Side-chain edits in a minibinder against a tail fiber assembly protein

The target was a tail fiber assembly protein from Enterobacter, possibly a single domain of it.

Target sequence: MVTFKKFSIYSPDYILFDAIYLQSEDGLDWYYHRTRFQDDSFKICFDDQGVIRMFGQDAQLLWPDGLSVVEVSVDEVPSGLDGAGNWQFIDGKIVPRTYTEHELKEIFNSKRSKLLLDTSSVIDPLNDAVELNIATQKEIDSLVQWKEYRVKLMRLNFGDSWPEEPAKL

Starting design, 81 residues: SIKEFEKVITEADEILKNHGGKLTKRHLHIIFSILNDYEKRLIILLINSKVSDDDKEELEKLLEKFEKYLEILYEAIKERD

Co-folded model of the target and the binder:
């Protein structure tokens, strides 16, 4: 499934038809790259707060200026989806904006707790290898990265950006 | 406006006549996407019943031209595969 970072207006080296052009934050042109979508998928355009502002099956009807774009399968689109600020794209899912702050905090806490447990399961055997003086240099470097990641998770608050997970050996 | 659509058709004709065989697949896709966007605007105007009969006839002629160029571009894109 195709995902694009937030689009903004830009000036290409050569402007055709006096058209206005959009590029994603990493420089991908909208006119060209919108051809990569599956025909039968839905395209969801959302702002910096994750609020869905436009969507549709036909990318040609979308103009994602100031918006990120994600492609989702049609069975992931809830009935009643609108672009009127009632819906958000959070953690890869389309959810109603009426989620209470309490419910969102509980979802965050559950995810953080799961990631902490999974991270400890990665750390434990690496730490054992270091304690037994049989760790490779790659295992030592990985252990440092995973410990740093675990500290970031422990200090993470609701509303913060999720830290990037280290590469697994 | 009708003049905006006429300008776009004129530019598309010039591009295809002067550079048609030399355009990359990327350039053809960008041209195709932009012309599709203009065609959809034109269709929306035709559906709006506030357009005069004379303007409606002119817009319909323009729509035929857009569809012709879109077909040419579609075939040219296929040739680059």
């Amino acid at each position: 499934m195709v995902t694009f970072k937030k689009f903004s207006i830009y000036s290409p080296d050569y402007i055709l038809f006096d058209a206005i052009y959009l590029q994603s934050e990493d420089g991908l042109d909208w006119y060209y790259h919108r051809t990569r979508f599956q025909d039968d998928s839905f395209k969801i355009c959302f702002d910096d707060q994750g609020v869905i502002r436009m969507f549709g099956q036909d990318a040609q009807l979308l103009w994602p200026d100031g918006l990120s774009v994600v492609e989702v399968s049609v069975d992931e689109v809830p009935s009643g989806l609108d672009g009127a600020g009632n819906w958000q794209f959070i953690d890869g899912k389309i959810v109603p904006r009426t989620y209470t702050e309490h419910e969102l905090k509980e979802i965050f806490n559950s995810k953080r707790s799961k990631l902490l447990l999974d991270t400890s399961s990665v750390i434990d055997p690496l730490n054992d290898a270091v304690e037994l003086n049989i760790a490779t240099q790659k295992e030592i470097d990985s252990l440092v990265q995973w410990k740093e990641y675990r500290v970031k998770l422990m200090r993470l608050n609701f509303g913060d950006s999720w830290p990037e997970e280290p590469a697994k050996l | 406006s009708i003049k905006e659509f006429e300008k776009v058709i004129t530019e598309a004709d010039e591009i295809l006549k002067n550079h048609g065989g030399k355009l990359t697949k990327r350039h053809l896709h960008i041209i195709f996407s932009i012309l599709n966007d203009y065609e959809k605007r034109l269709i929306i105007l035709l559906i709006n019943s506030k357009v005069s009969d004379d303007d409606k006839e002119e817009l319909e002629k323009l729509l035929e031209k857009f569809e012709k160029y879109l077909e040419i571009l579609y075939e040219a894109i296929k040739e680059r595969d």

The starting design met the target with two helices. Binder residues V8, E11, A12 and I15 of helix 1 and I31, I34 and L35 of helix 2 gathered around F17, on a target loop. Further contacts ran from binder R26, H29, I30 and S33 to the target's helical Y31, Y32 and T35. Three salt bridges joined binder K7, D37 and K40 to target D18, R34 and D58, respectively.

All structures and binding outcomes here were computed, not measured. Each variant was made from the working design, the best up to that point, and compared with it.

1. Swapped into the working design, K40H sharply impaired predicted binding. The helix 2 lysine had paired with target D58 and lain against Q60 and L61, whereas the histidine variant could not be placed reliably on the target. Histidine is shorter and mostly uncharged, so it probably could not stand in for lysine at the salt bridge.

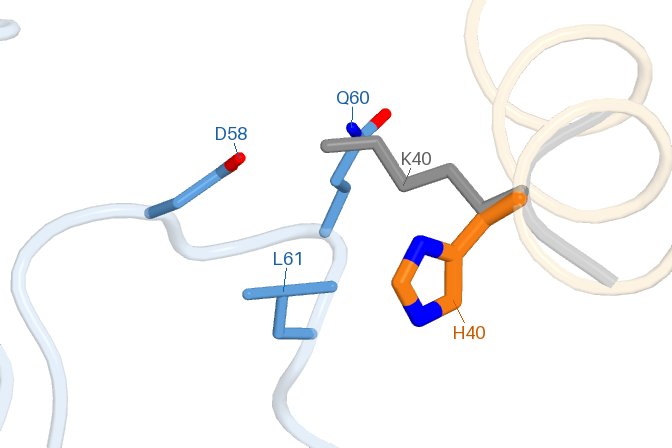
Binder edit K40H beside target D58, Q60 and L61, with the old side chain gray, the new one orange and target residues blue. Dashes in these pictures mark polar contacts in a single prediction; the text counts only contacts that most of the models share.

2. For E11H with I30V, the calculations gave weaker binding. Binder E11 had lain against target F17 and hydrogen-bonded to its backbone, while I30 had rested on target Y31 and Y32. The variant's position was uncertain, and either the replaced carboxylate or the smaller hydrophobic side chain could have been responsible.

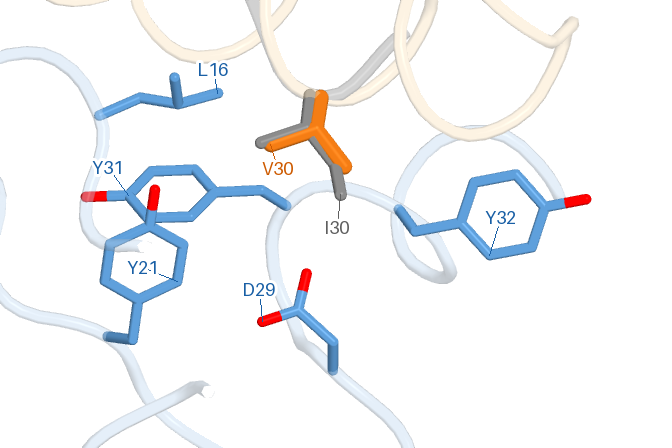
Binder edit I30V near target L16, Y21, D29, Y31 and Y32.

3. With E11G and I34Q, predicted binding worsened greatly, and no dependable binding mode emerged. Glycine removed the side chain that had bonded to the backbone of target F17, and it also tends to destabilize helices. Glutamine put a polar amide where binder I34 had fitted among target F17, A19 and Y31. Either could have been costly.

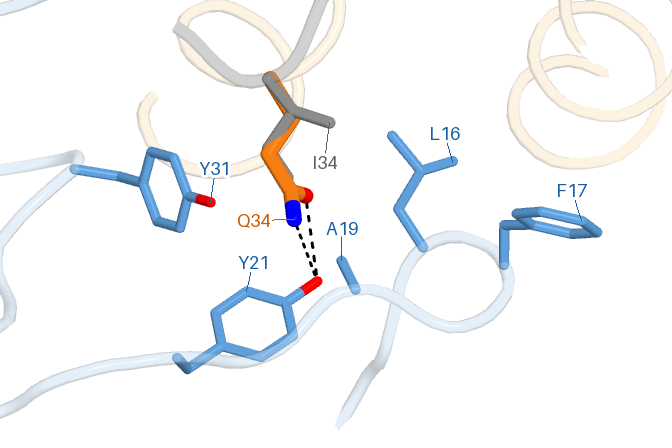
Binder edit I34Q among target L16, F17, A19, Y21 and Y31.

4. The calculations indicated that S33Q with Y38F favored complex formation. Binder S33 had hydrogen-bonded to the backbone of target Y31. The longer glutamine gave up that bond but lay along Y31, R34 and T35, keeping a backbone hydrogen bond to R34 and adding another bond to it. Binder Y38 had only grazed target F17, and F38 made no lasting contact. Glutamine's reach offered a plausible explanation, although the edits were not separated and nearby contacts also shifted. Both were carried forward.

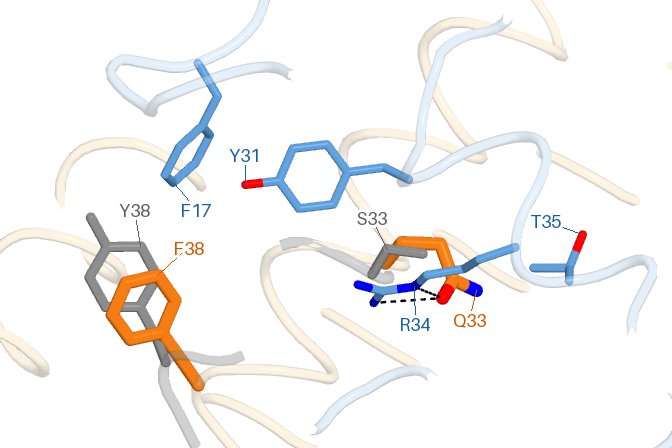
Binder edits S33Q and Y38F with target F17, Y31, R34 and T35.

5. With K7Q and D37E swapped in, the design was predicted to be a much weaker binder, with no settled position on the target. Neutral glutamine could not reproduce the salt bridge from binder K7 to target D18. Glutamate kept the charge of D37 but lengthened a side chain that already reached target R34 and Q60. The share of each edit was unknown.

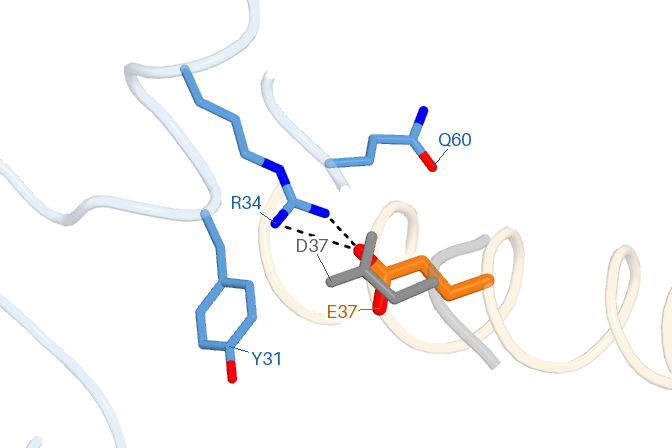
Binder edit D37E near target Y31, R34 and Q60.

6. Once H27Q and K40R were in the sequence, expected affinity was lower. In helix 2, H27 had rested on target Y14 and L16, while glutamine only brushed Y14. Arginine preserved the salt bridge to target D58 and the contact with Q60, but lost L61. Binder E11 also lost a hydrogen bond to the backbone of target D18. This variant alone could not apportion the loss.

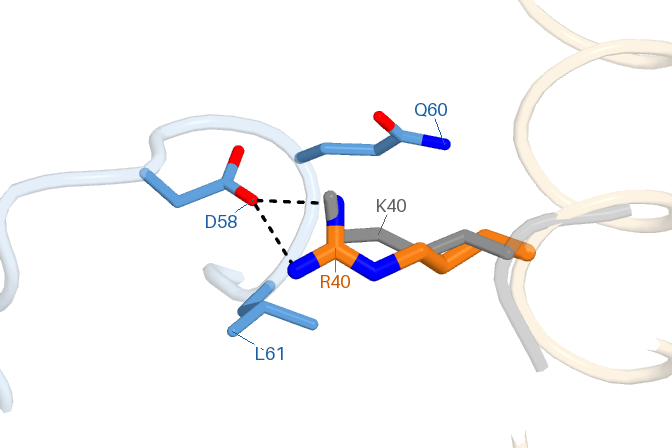
Binder edit K40R beside target D58, Q60 and L61.

7. Introduced into the working design, L35F impaired modelled binding. Both leucine and phenylalanine touched target F17, and binder A12 regained a contact with that ring, but E11 lost its hold on target D18. The bulkier side chain may have shifted the packing around F17 enough to disturb the neighboring contacts.

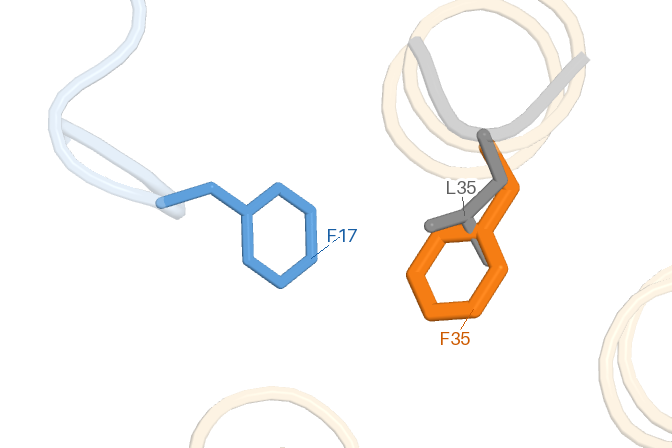
Binder edit L35F beside target F17.

8. For H27Q alone, tighter binding was computed, and the edit was kept. Glutamine stayed against target Y14 but gave up histidine's contact with L16, so the contacts did not explain the gain. The result did point to K40R as the harmful edit in variant 6, suggesting that position 40 needed lysine's shape as well as its charge.

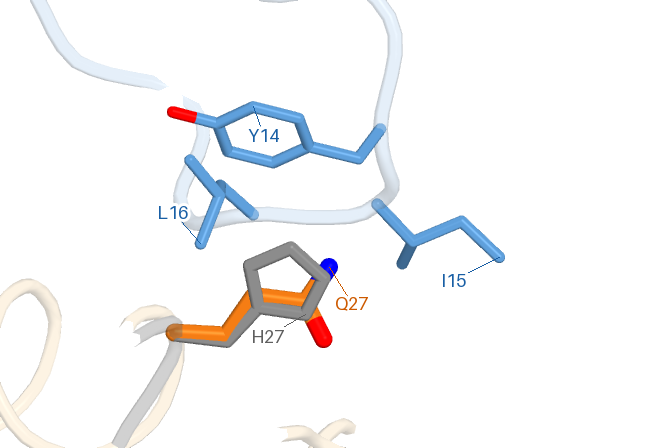
Binder edit H27Q near target Y14, I15 and L16.

9. With I30F and N36G, modelled binding worsened severely, and the complex could not be predicted with confidence. Binder I30 had nestled against target Y31 and Y32, while N36 had made only slight contact with target Q60. A large ring might have crowded the tyrosines, and a glycine might have loosened helix 2.

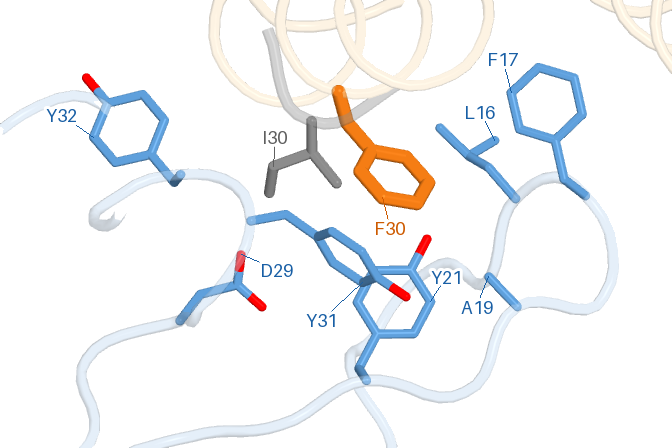
Binder edit I30F among target L16, F17, A19, Y21, D29, Y31 and Y32.

10. The calculations indicated that I31A favored complex formation, and it joined the working design. Binder I31 had pressed on target F17, whereas alanine only skimmed L16 and F17. Elsewhere, binder L23 reached target Y14, I30 reached Y21, and E11 moved its hydrogen bond from the backbone of D18 to that of F17. Removing bulk apparently let the surrounding residues settle more closely onto the target.

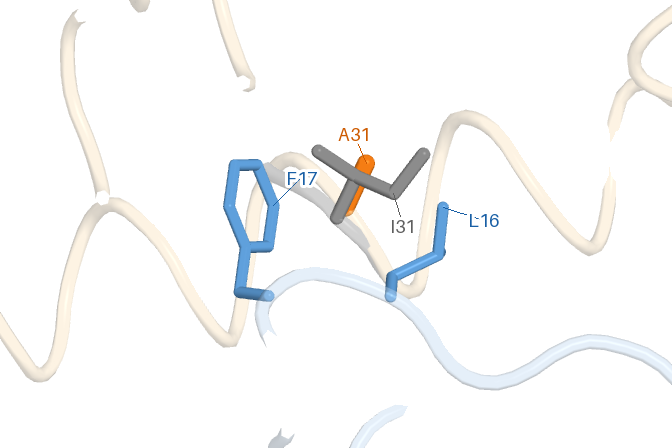
Binder edit I31A beside target L16 and F17.

11. Swapping in K17E and N36S yielded a stronger predicted binder, and both edits were retained. Binder position 17, in helix 1, had no persistent target contact with either charge. At position 36, a backbone hydrogen bond to target Q60 gave way to one from the serine side chain. A small hydroxyl may have suited this polar edge, but an indirect effect of the charge reversal could not be excluded.

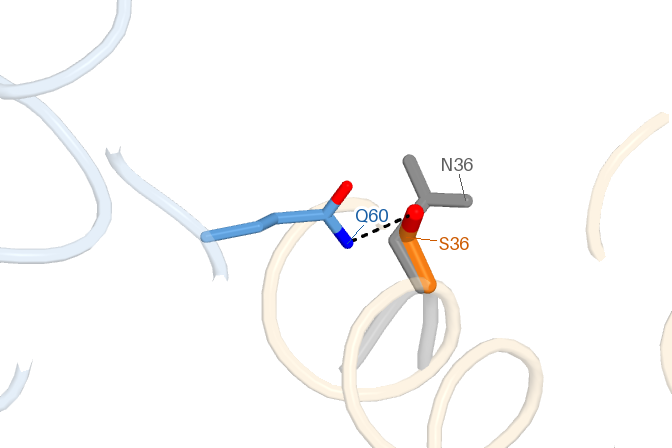
Binder edit N36S beside target Q60.

12. Once E11P and I30E were present, predicted affinity was lower. Proline, which disrupts helices, lost the packing and hydrogen bond that E11 had made with target F17, and the bridge from binder K7 to target D18 also disappeared. Binder I30 had by now been touching target L16, Y21, Y31 and Y32. Glutamate lost those contacts and placed a negative charge near target D29. Both edits were plausible liabilities.

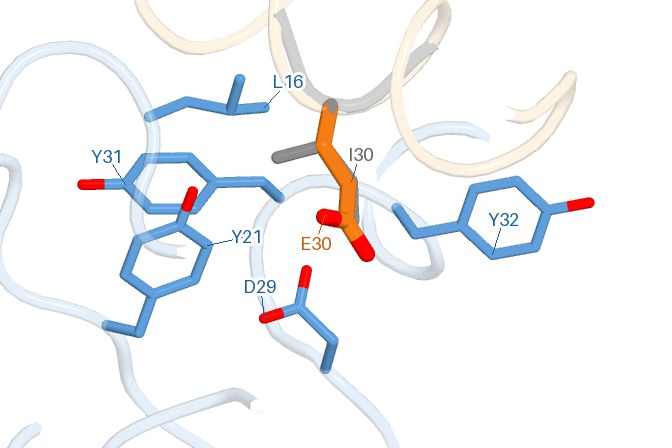
Binder edit I30E near target L16, Y21, D29, Y31 and Y32.

13. Placed in the working design, K7R did not appreciably alter predicted binding. Arginine kept the salt bridge to target D18, packed against that residue and added a hydrogen bond to the backbone of F17. The extra contacts brought no clear benefit, suggesting that the shared positive charge mattered most. Lysine stayed.

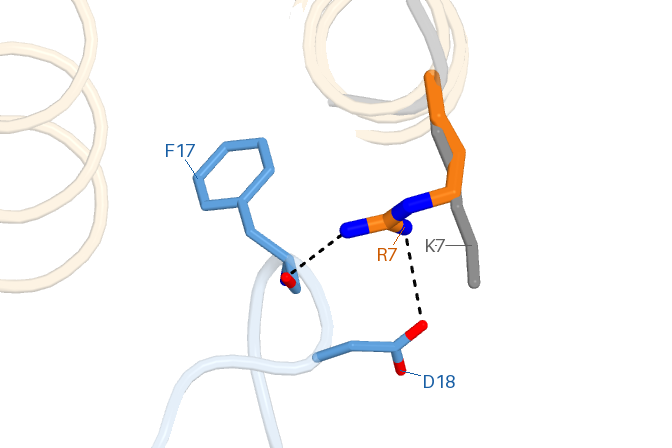
Binder edit K7R beside target F17 and D18.

14. For K22S, computed binding was essentially unaltered. Neither side chain at this binder loop position made sustained contact with the target, which probably explained the tolerance. The edit was not adopted.

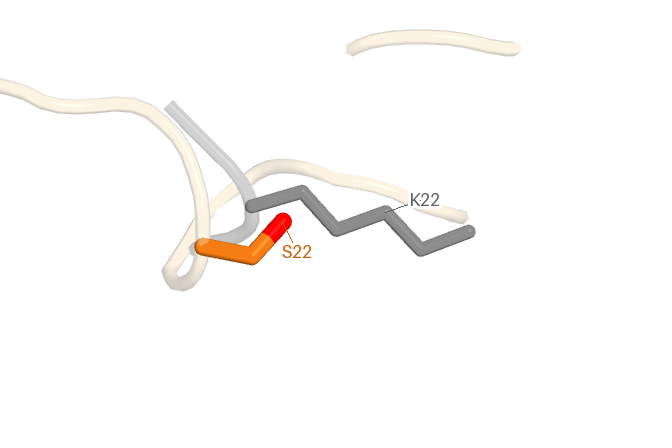
Binder edit K22S, with no target residue close enough to be drawn.

15. With I30N, predicted binding worsened. Isoleucine had packed against target L16, Y21, Y31 and Y32, whereas asparagine made only glancing contact with these and with D29. Although similar in size, the polar amide seemed a poor substitute for hydrocarbon on this largely aromatic surface.

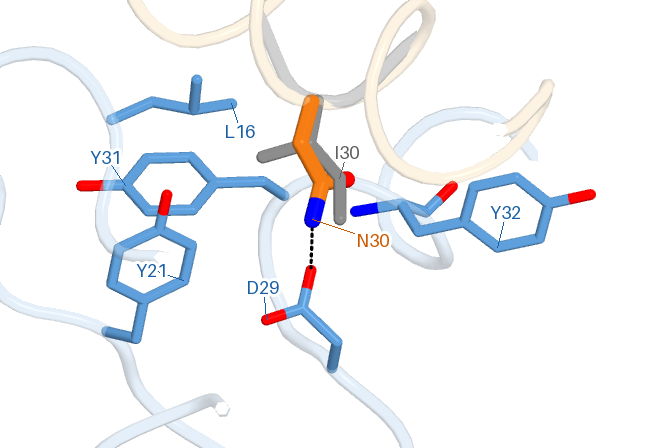
Binder edit I30N near target L16, Y21, D29, Y31 and Y32.

16. The calculations indicated that V8L with A12F strongly disfavored complex formation. Both original helix 1 residues had touched target F17. F12 still did, but L8 did not, and binder K7, E11 and I34 lost contacts with target D18, F17 and Y21, respectively. The added bulk probably displaced the helix, though neither edit was tested alone.

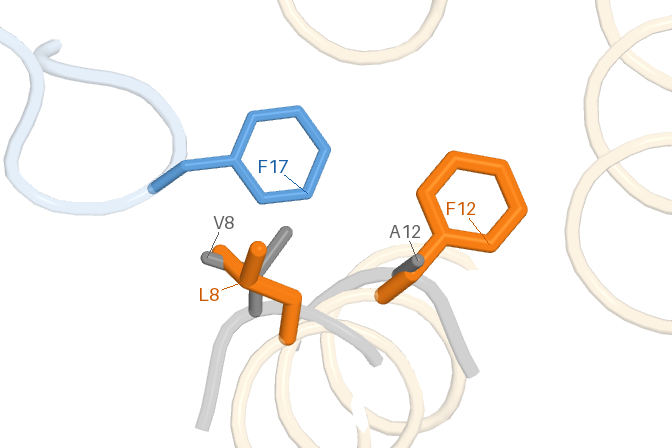
Binder edits V8L and A12F around target F17.

17. With I30F alone swapped in, the design ended up a far weaker predicted binder. Phenylalanine kept isoleucine's contacts with target Y21, Y31 and Y32 but exchanged L16 for the charged D29. Binder Q27 gained contact with target Y14, while Q33 lost T35. The ring was probably too large for the site, so hydrophobicity alone did not suffice. This edit might also have accounted for variant 9.

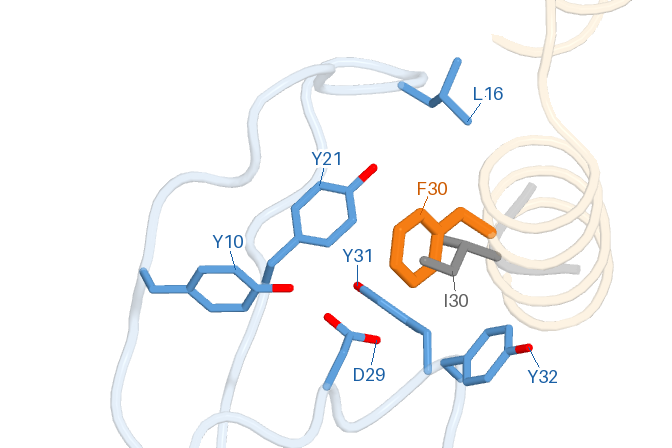
Binder edit I30F among target Y10, L16, Y21, D29, Y31 and Y32.

18. Once Q27E and D37E were in the sequence, modelled affinity was lower. E27 rested on target Y14, which Q27 had only brushed. E37 kept the salt bridge to target R34 but lost the hydrogen bond to Q60, and binder S36 and I34 lost their contacts with Q60 and Y21, respectively. The longer acid may have upset this polar network, as it may have in variant 5, but it was never tested alone.

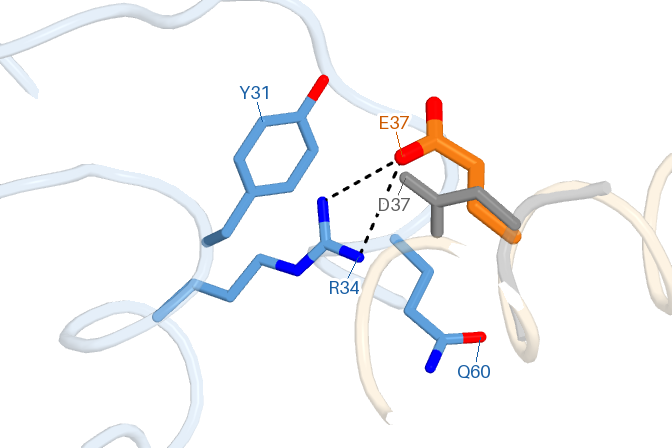
Binder edit D37E near target Y31, R34 and Q60.

The best design overall was variant 11, carrying K17E, H27Q, I31A, S33Q, N36S and Y38F. It was predicted to bind far better than the starting design, and its interface was modelled with confidence.

Final design: SIKEFEKVITEADEILENHGGKLTKRQLHIAFQILSDFEKRLIILLINSKVSDDDKEELEKLLEKFEKYLEILYEAIKERD

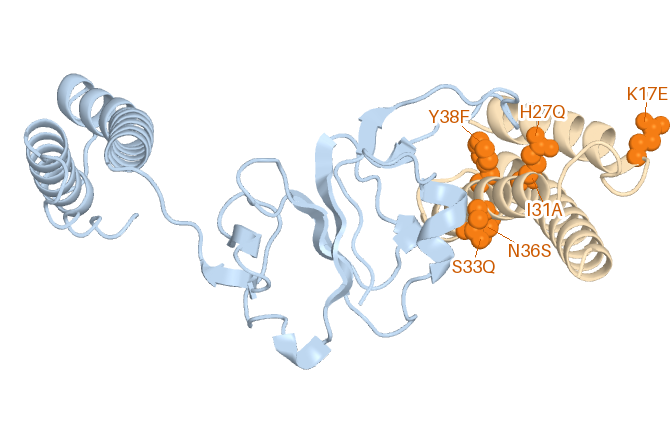
The whole final complex, with the target pale blue, the binder pale orange and the side chains that differ from the start as orange spheres.

The predictions favored a close but uncrowded fit around target F17, formed by binder V8, E11, A12, I15, I34 and L35, with a small alanine at 31. At position 30 they favored isoleucine, a medium-sized hydrophobic side chain, against target L16, Y21, Y31 and Y32. Glutamine was preferred to histidine at 27.

Around this core, they favored lysine or arginine at binder position 7 for target D18, and lysine at 40 for D58, Q60 and L61. Less certainly, since the edits came in pairs, they favored glutamate at 11 for the backbone of target F17, glutamine at 33 and aspartate at 37 for R34, and serine at 36 for Q60. They argued against added bulk around F17, polar or aromatic side chains at 30, and histidine or arginine at 40. Variants that put glycine or proline into the contacting helices also fared poorly in the models, though always alongside a second edit.